The target was the DNA polymerase, beta-like region, from Methanospirillum hungatei.

Target sequence: MYVKNIQEIPLNNSRIKDAIERYLTLIRKKYEDRIEEFILYGSVARSENNEKSDVNLLTIGTDDSCEVEFDIIGLSFDVFMETGIDISPKYRSRKQFDEYCSFSFLQNVIHDGVRIA

Starting minibinder sequence: MSKEEKIEEVIKQIDEFINKFIESVKELLDMDEETLIILVKKLAKFYIEAIDQRLELLIELLEKEEEQ

The predicted pose of the binder on its target:
């Protein structure tokens, strides 16, 4: 599933949608053109979540270093402190994603994920 | 990059995440006890997940082909 706006995702919980939107905004503000896309996956993406479910988000960008991962963890803390919604960040560079997309983890993300431009 | 070089890079990243976690916890030690517990728990959760991701990748690289 592919959406251009996070609000288009078929989730009943508007607080989760708003928290995701805040998180994506913070990442894009810091990294702008270095972010290619996001993928929402896991129970929230499958509409199988409960009130305590984590929001799993994969960020795909151009940077190959761990420094981006360290930064997105910090931004997820900011969203948690603001909203109480626990976003579980993951990061892959485009190169890493394409190289390892056949492995089981990324296959599950591709199969279940909602891609957000 | 060879399979062995990919494995070595994954191991290096695991080491970097462990060290960064320790460094981050040390930076939080000046906080009050209640706040410290909340933040360290969330920080630990994220770093455990990042390390687990590398461990899963490492296992899959080892299982990909029997060329070793």
């Amino acid at each position: 599933m592919y959406v251009k706006n996070i609000q288009e995702i078929p989730l009943n919980n508007s607080r989760i949608k708003d928290a995701i939107e805040r998180y994506l905004t913070l990442i894009r503000k810091k990294y702008e053109d270095r972010i290619e896309e996001f993928i929402l996956y896991g129970s929230v993406a499958r509409s199988e979540n409960n009130e305590k479910s984590d929001v799993n988000l994969l960020t795909i960008g151009t940077d190959d270093s761990c420094e981006v991962e360290f930064d997105i963890i910090g931004l997820s803390f900011d969203v948690f402190m603001e909203t109480g919604i626990d976003i579980s960040p993951k990061y892959r560079s485009r190169k890493q994603f394409d190289e390892y997309c056949s492995f089981s983890f990324l296959q599950n993300v591709i199969h279940d994920g909602v891609r957000i431009a | 990059m060879s399979k062995e070089e990919k494995i070595e890079e994954v191991i290096k990243q695991i080491d970097e995440f462990i060290n960064k976690f320790i460094e981050s916890v040390k930076e939080l030690l000046d906080m009050d006890e209640e706040t410290l517990i909340i933040l360290v728990k969330k920080l630990a959760k994220f770093y455990i997940e990042a390390i687990d991701q590398r461990l899963e990748l490492l296992i899959e690289l080892l299982e990909k082909e029997e060329e070793q």

Every structure and every effect on binding described here came from computation rather than experiment.

## Round 1: Arg54Asp

Relative to the parent (the best design so far, here the starting binder), Arg54Asp was predicted to leave complex formation about the same. Arg54, on the binder's helix 2, had formed a salt bridge with target Glu69. Aspartate, shorter and negatively charged like Glu69, found no lasting partner. The binder shifted, losing packing on target Cys66 and Phe70 while helix 1 gained contacts with target Glu99 and Tyr100, which may have compensated. The edit was not kept.

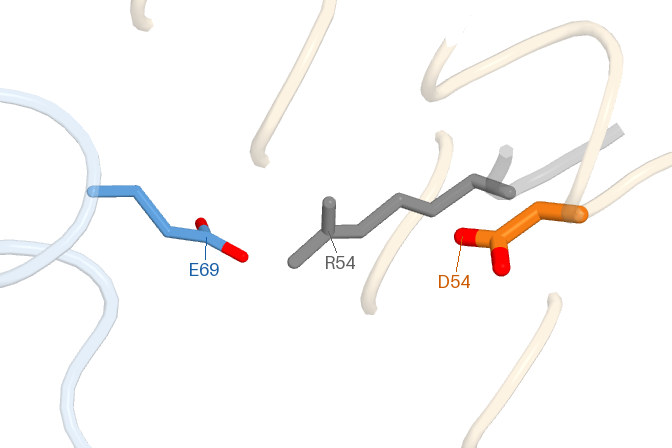
Arg54Asp beside target Glu69, with the old side chain in gray, the new one in orange and the target residue in blue. Throughout, dashed lines are the polar contacts of just the one model drawn; only those that persist from model to model count as bonds in the text.

## Round 2: Glu60Arg

With Glu60Arg in place, the modelled binder engaged the target about as well as the parent. Both side chains rested against target Phe103 from helix 2. The indifference to charge reversal suggested that this contact relied on their hydrocarbon portions. The parent stayed.

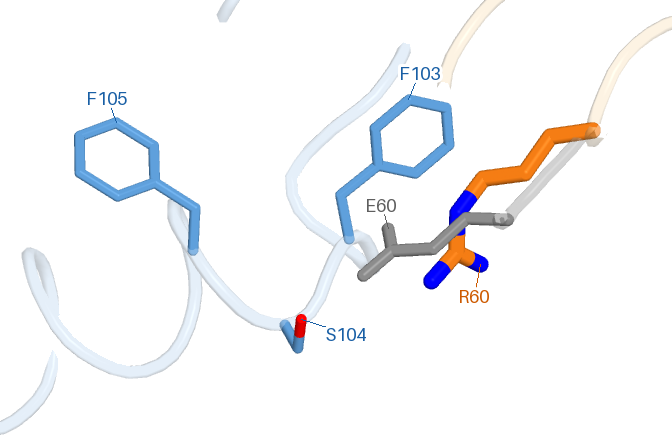
Glu60Arg with target Phe103, Ser104 and Phe105.

## Round 3: Lys6Trp

In the Lys6Trp variant, predicted recognition of the target roughly equalled the parent's. Lys6, on helix 1, had paired with target Glu99, whereas the uncharged tryptophan made no persistent contact. Binder Tyr47 also left target Phe70, and binder Glu60 left target Phe103. The salt bridge appeared dispensable, but the edit was dropped.

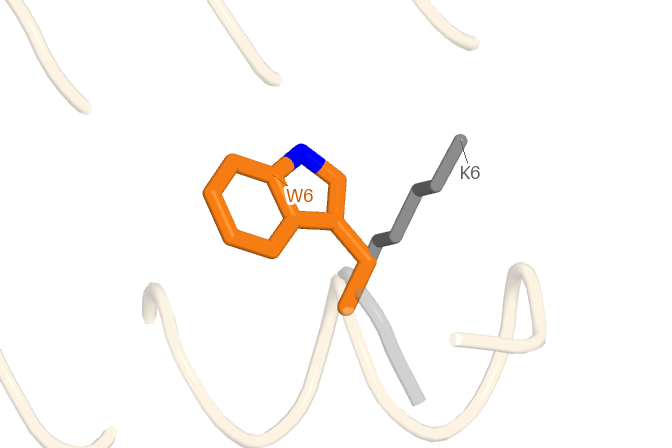
Lys6Trp, with the old binder laid onto the new pose and no target residue near enough to draw.

## Round 4: Lys45Phe

Compared with the parent, Lys45Phe seemed to leave modelled complex formation unaffected. This helix 2 position lost its salt bridge to target Asp54, and the ring found nothing to settle against. New packing elsewhere, including binder Phe17 on target Ile73 and binder Phe46 on target Phe77, may have offset the loss. Lysine was retained.

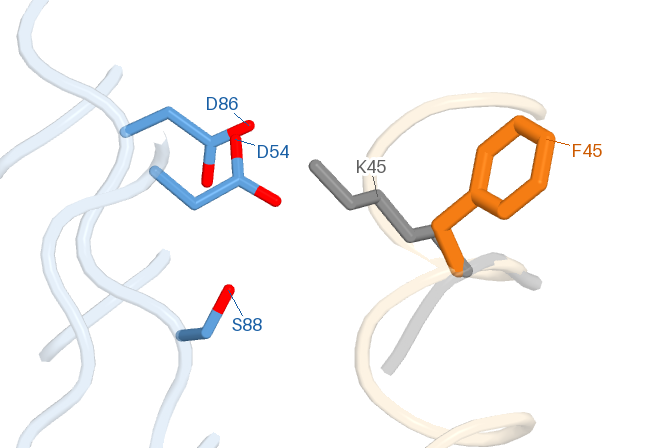
Lys45Phe near target Asp54, Asp86 and Ser88.

## Round 5: Glu56Asp + Glu60Leu

With Glu56Asp + Glu60Leu, the target was predicted to be engaged about as well as by the parent. On helix 2, position 56 had no regular partner before or after. Leu60 kept the contact with target Phe103 and also reached target Tyr100. Although leucine suits aromatic neighbours, the pair brought no gain and was not kept.

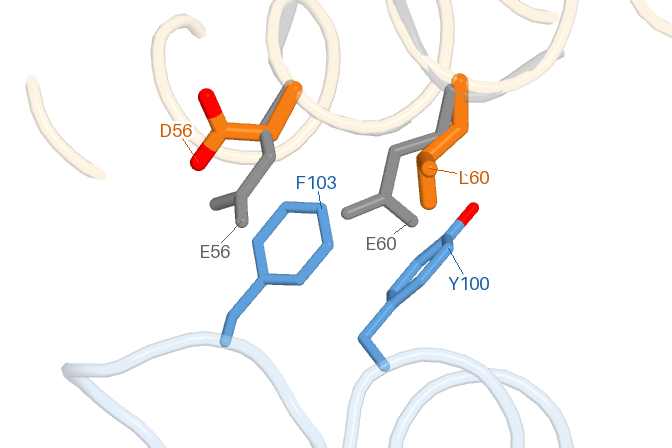
Glu56Asp + Glu60Leu with target Tyr100 and Phe103, the old binder overlaid on the new pose.

## Round 6: Ile38Phe + Glu49Asp

In the Ile38Phe + Glu49Asp variant, computed recognition was on a par with the parent's. Both helix 2 edits preserved the existing chemistry: Phe38 lay against target Phe80 as isoleucine had, and Asp49 kept the salt bridge to target Lys90 despite its shorter reach. Packing elsewhere showed both gains and losses. Neither edit was adopted.

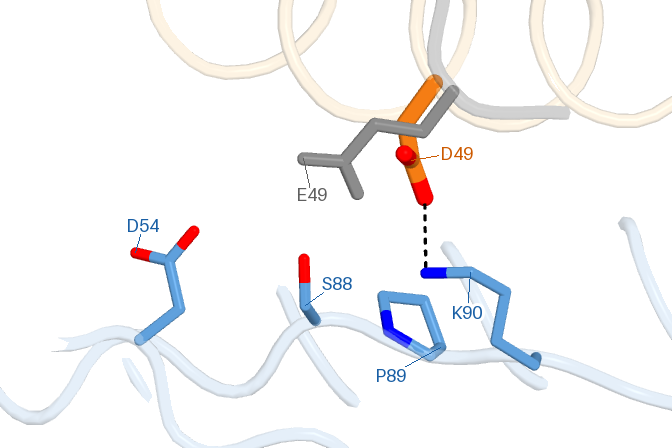
Glu49Asp with target Asp54, Ser88, Pro89 and Lys90.

## Round 7: Lys6Val + Arg54Leu

Relative to the parent, Lys6Val + Arg54Leu was predicted to disfavor complex formation strongly. Hydrophobic side chains replaced the partners of target Glu99 and Glu69, one on each binder helix, and the binder could no longer be placed reliably. Each salt bridge had been given up singly without cost, so losing both may have been too much, although these particular replacements were never tried alone. The pair was rejected.

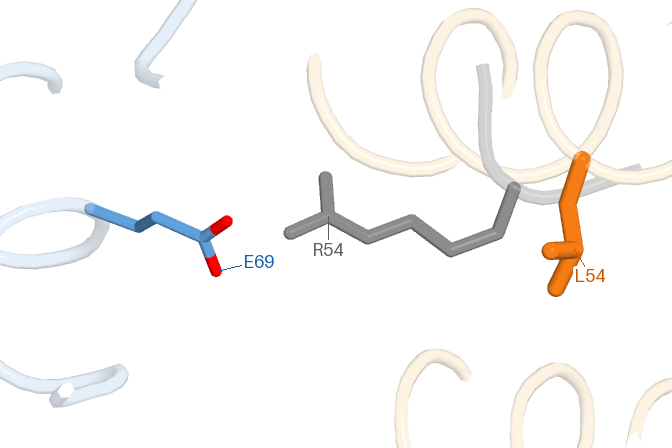
Arg54Leu beside target Glu69.

## Round 8: Arg54Asp + Leu61Met

With Arg54Asp + Leu61Met in place, predicted engagement was worse than the parent's. The bridge to target Glu69 was again removed, while Leu61, late in helix 2, had held no stable contact. The new pose was too uncertain to explain the result. Since Arg54Asp alone had been neutral, the methionine or the combination was probably responsible. Both edits were discarded.

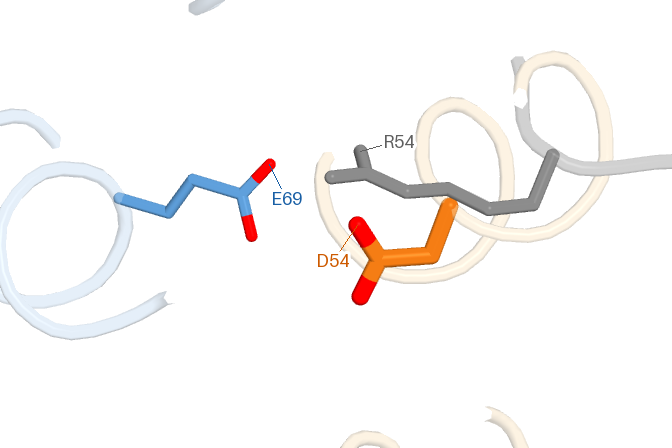
Arg54Asp with target Glu69.

## Round 9: Leu39Met + Glu60His

In the Leu39Met + Glu60His variant, recognition was expected to be much like the parent's. On helix 2, methionine took over leucine's hydrophobic contact with target Phe77, and histidine took over glutamate's contact with target Phe103. Extra packing by binder Glu49 and Glu56 made no evident difference. The parent was unchanged.

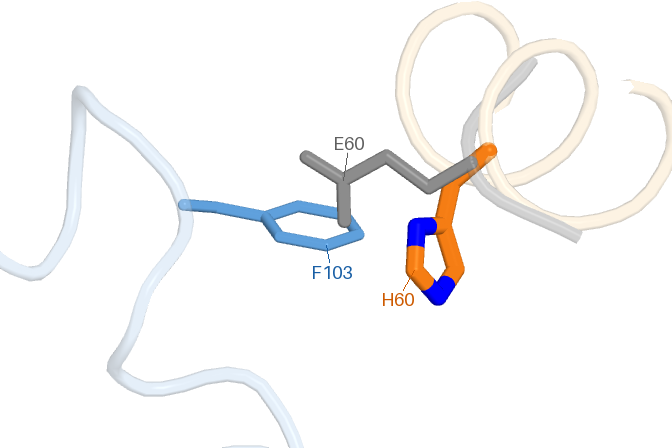
Glu60His beside target Phe103, the old binder superimposed on the new pose.

## Round 10: Glu16Gln + Lys45Arg

Against the parent, Glu16Gln + Lys45Arg seemed to leave computed complex formation unchanged. Position 16, on helix 1, only grazed target Cys66 and Phe70 either way. Arg45 kept the positive charge but paired with target Asp86 instead of Asp54, while binder Glu49 moved its salt bridge from target Lys90 to Arg92. The exchange of partners was apparently even, and neither edit was kept.

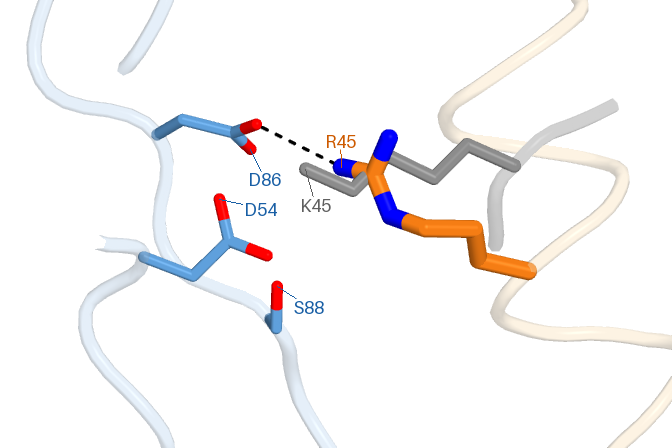
Lys45Arg with target Asp54, Asp86 and Ser88.

## Round 11: Gln13Leu + Tyr47Gly

With Gln13Leu + Tyr47Gly, the modelled binder engaged the target less well than the parent. Gln13, on helix 1, had lain against target Cys66, whereas leucine merely brushed target Gln96. Glycine removed the helix 2 ring that had met target Phe70. The binder shifted, its Leu43 and Phe46 leaving target Phe77 and Pro89, respectively. Lost aromatic packing and glycine's low helix propensity were plausible causes, but the edits were not separated. Both were dropped.

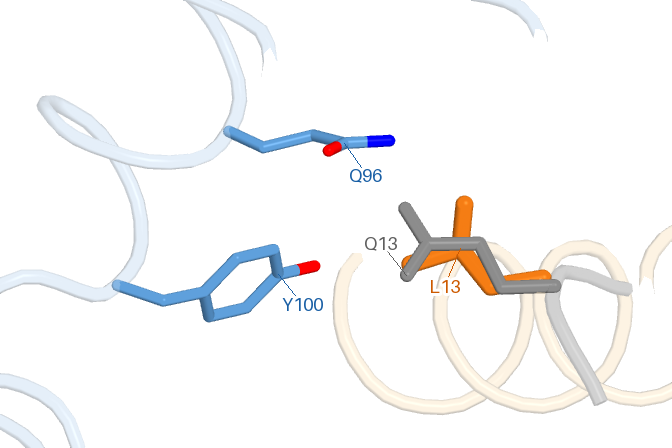
Gln13Leu with target Gln96 and Tyr100, the old binder laid onto the new pose.

## Round 12: Lys45Tyr + Glu60Asp

In the Lys45Tyr + Glu60Asp variant, predicted recognition about matched the parent's. Like phenylalanine earlier, Tyr45 gave up the bridge to target Asp54 without finding a partner, and binder Phe46 gained packing on target Phe77. The shorter Asp60 scarcely reached target Phe103. Both helix 2 positions again looked tolerant, and the parent stayed.

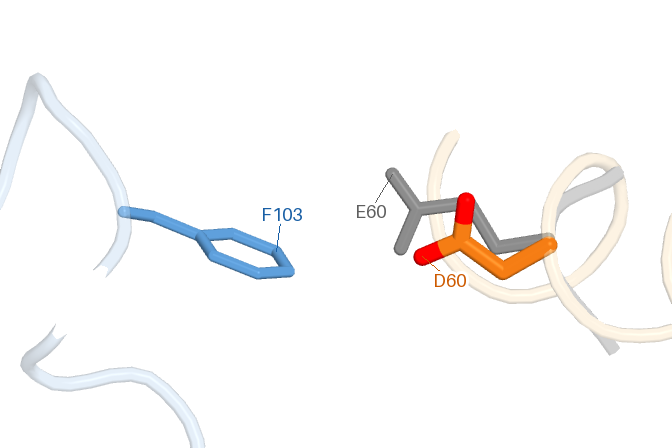
Glu60Asp near target Phe103, the old binder overlaid on the new pose.

## Round 13: Leu39Ala

Relative to the parent, Leu39Ala was predicted to favor complex formation strongly. Alanine still touched target Phe77, as leucine had. Further along helix 2, Lys42 gained packing on target Asp86 and Phe46 on target Phe77, while Gln53 lost its packing on target Arg92.

The small, helix-favoring alanine may have let the helix seat more snugly than leucine or methionine allowed. However, the same two gains had appeared in neutral rounds 4 and 12, so the contacts did not fully explain the effect. This variant became the parent.

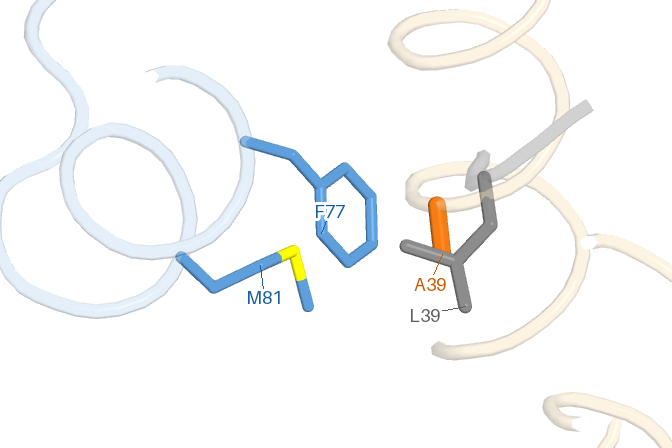
Leu39Ala with target Phe77 and Met81.

## Round 14: Glu16Asp + Tyr47Ala

With Glu16Asp + Tyr47Ala in place, computed engagement was worse than the new parent's. Binder position 16 remained marginal, now grazing only target Cys66. Tyr47 had spanned target Phe70 and Ile73 in this parent, and alanine held neither. The pose shifted, with helix 1 trading packing on target Cys66 for Tyr100. Because alanine suits helices, the missing ring seemed a likelier cause than backbone flexibility. The pair was rejected.

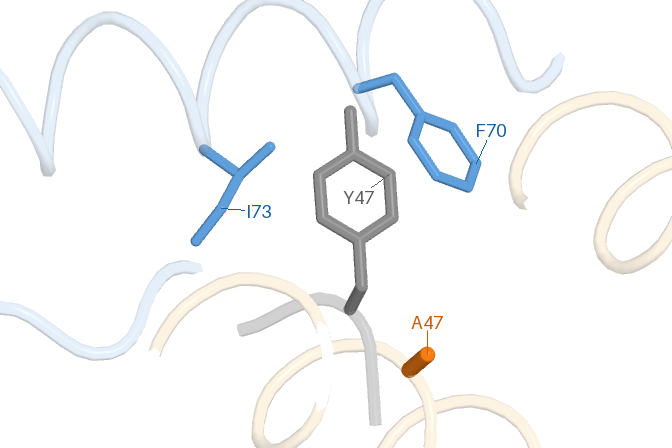
Tyr47Ala with target Phe70 and Ile73.

## Round 15: Leu28Phe + Tyr47Asn

In the Leu28Phe + Tyr47Asn variant, predicted recognition was far poorer than in the parent. Leu28, on helix 1, had contacted target Phe77, but the bulkier phenylalanine did not. The small, polar Asn47 only skimmed target Phe70 and Ile73, and binder Phe46 lost its hold on target Ser76 and Phe77. Both edits thinned the packing along one hydrophobic target helix, so either could have contributed. Neither was kept.

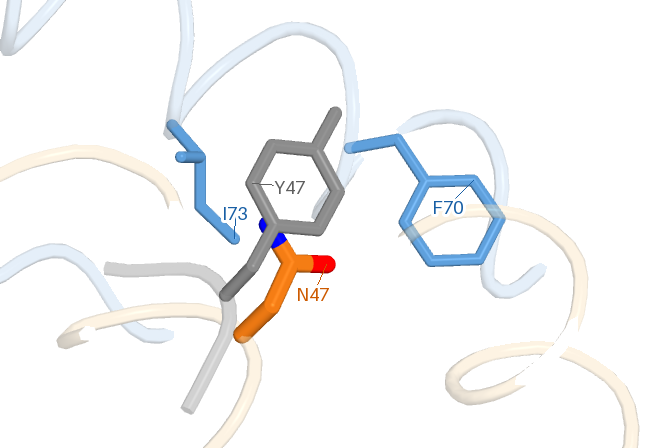
Tyr47Asn beside target Phe70 and Ile73.

## Round 16: Glu16Met + Lys64Arg

Compared with the parent, Glu16Met + Lys64Arg seemed to favor modelled complex formation. Met16, like glutamate, only brushed target Cys66 and Phe70. Near the end of helix 2, Arg64 kept lysine's packing on target Phe103 and added a hydrogen bond to the backbone of target Ser102. Arginine's reach and multiple donors suit a loop backbone, though removing a charge beside target Phe70 might also have helped. Both edits were carried forward.

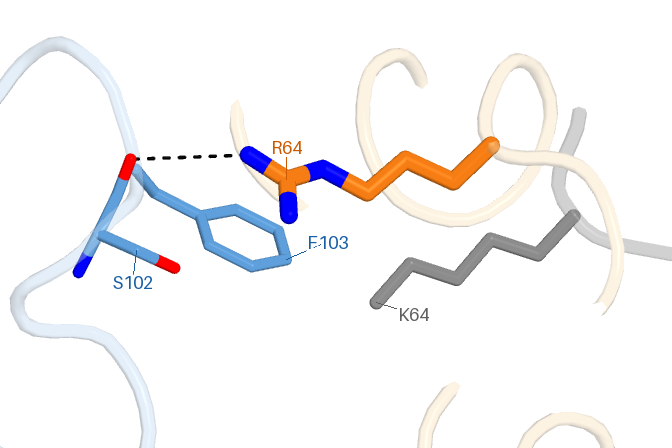
Lys64Arg with target Ser102 and Phe103.

## Round 17: Lys42Gln + Leu61Phe

With Lys42Gln + Leu61Phe, the target was predicted to be engaged better than by the parent. On helix 2, Gln42 stayed against target Phe80 and replaced lysine's salt bridge to target Asp86 with a hydrogen bond. Phe61 met target Phe103, as Leu61 had in this parent, perhaps benefiting from ring-to-ring packing. Elsewhere, binder Lys6 switched from target Glu99 to Tyr100, while binder Gln13 and Lys45 lost contacts with target Cys66 and Ser88, respectively. Neither edit could be credited alone, and both were kept.

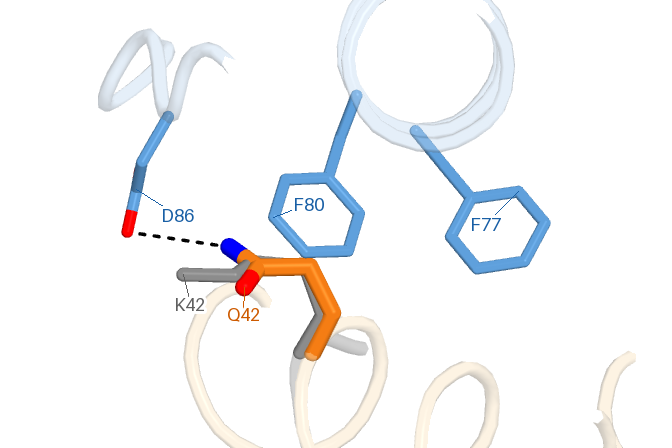
Lys42Gln with target Phe77, Phe80 and Asp86.

## The resulting design

The best design carried Glu16Met + Leu39Ala + Lys42Gln + Leu61Phe + Lys64Arg. Its predicted binding was far better than the starting binder's, and its interface was modelled with confidence.

Final sequence: MSKEEKIEEVIKQIDMFINKFIESVKELLDMDEETLIIAVKQLAKFYIEAIDQRLELLIEFLEREEEQ

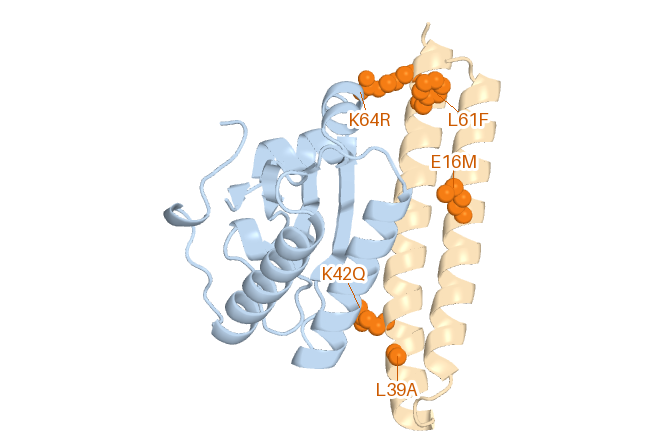
The whole final complex, with the target in pale blue, the binder in pale orange and the side chains that differ from the start as orange spheres.

## What this target wanted

The predictions favored close hydrophobic coverage of the target helix bearing Phe70, Ile73, Phe77, Phe80 and Met81. Binder Phe17, Leu28, Ile38, Ala39, Leu43, Phe46 and Tyr47 supplied it. A small side chain was preferred at position 39, the only gain traced to a single edit. A large ring appeared preferable at 47, where every smaller replacement fared worse, though always alongside another edit.

At the target's Ser102 and Phe103 loop, the favored binder offered hydrophobic Leu57, aromatic Phe61 and hydrogen-bonding Arg64. Its polar contacts included binder Gln42 with target Asp86, an acid at 49 with target Lys90, and binder Gln53 with target Arg92. Binder positions 45 and 60 tolerated varied chemistry.

The predictions argued against shrinking binder Tyr47, especially while enlarging Leu28, and against making Lys6 and Arg54 both hydrophobic. Keeping Arg54 opposite target Glu69 looked safer, since its loss was tolerated alone but in neither combination tried.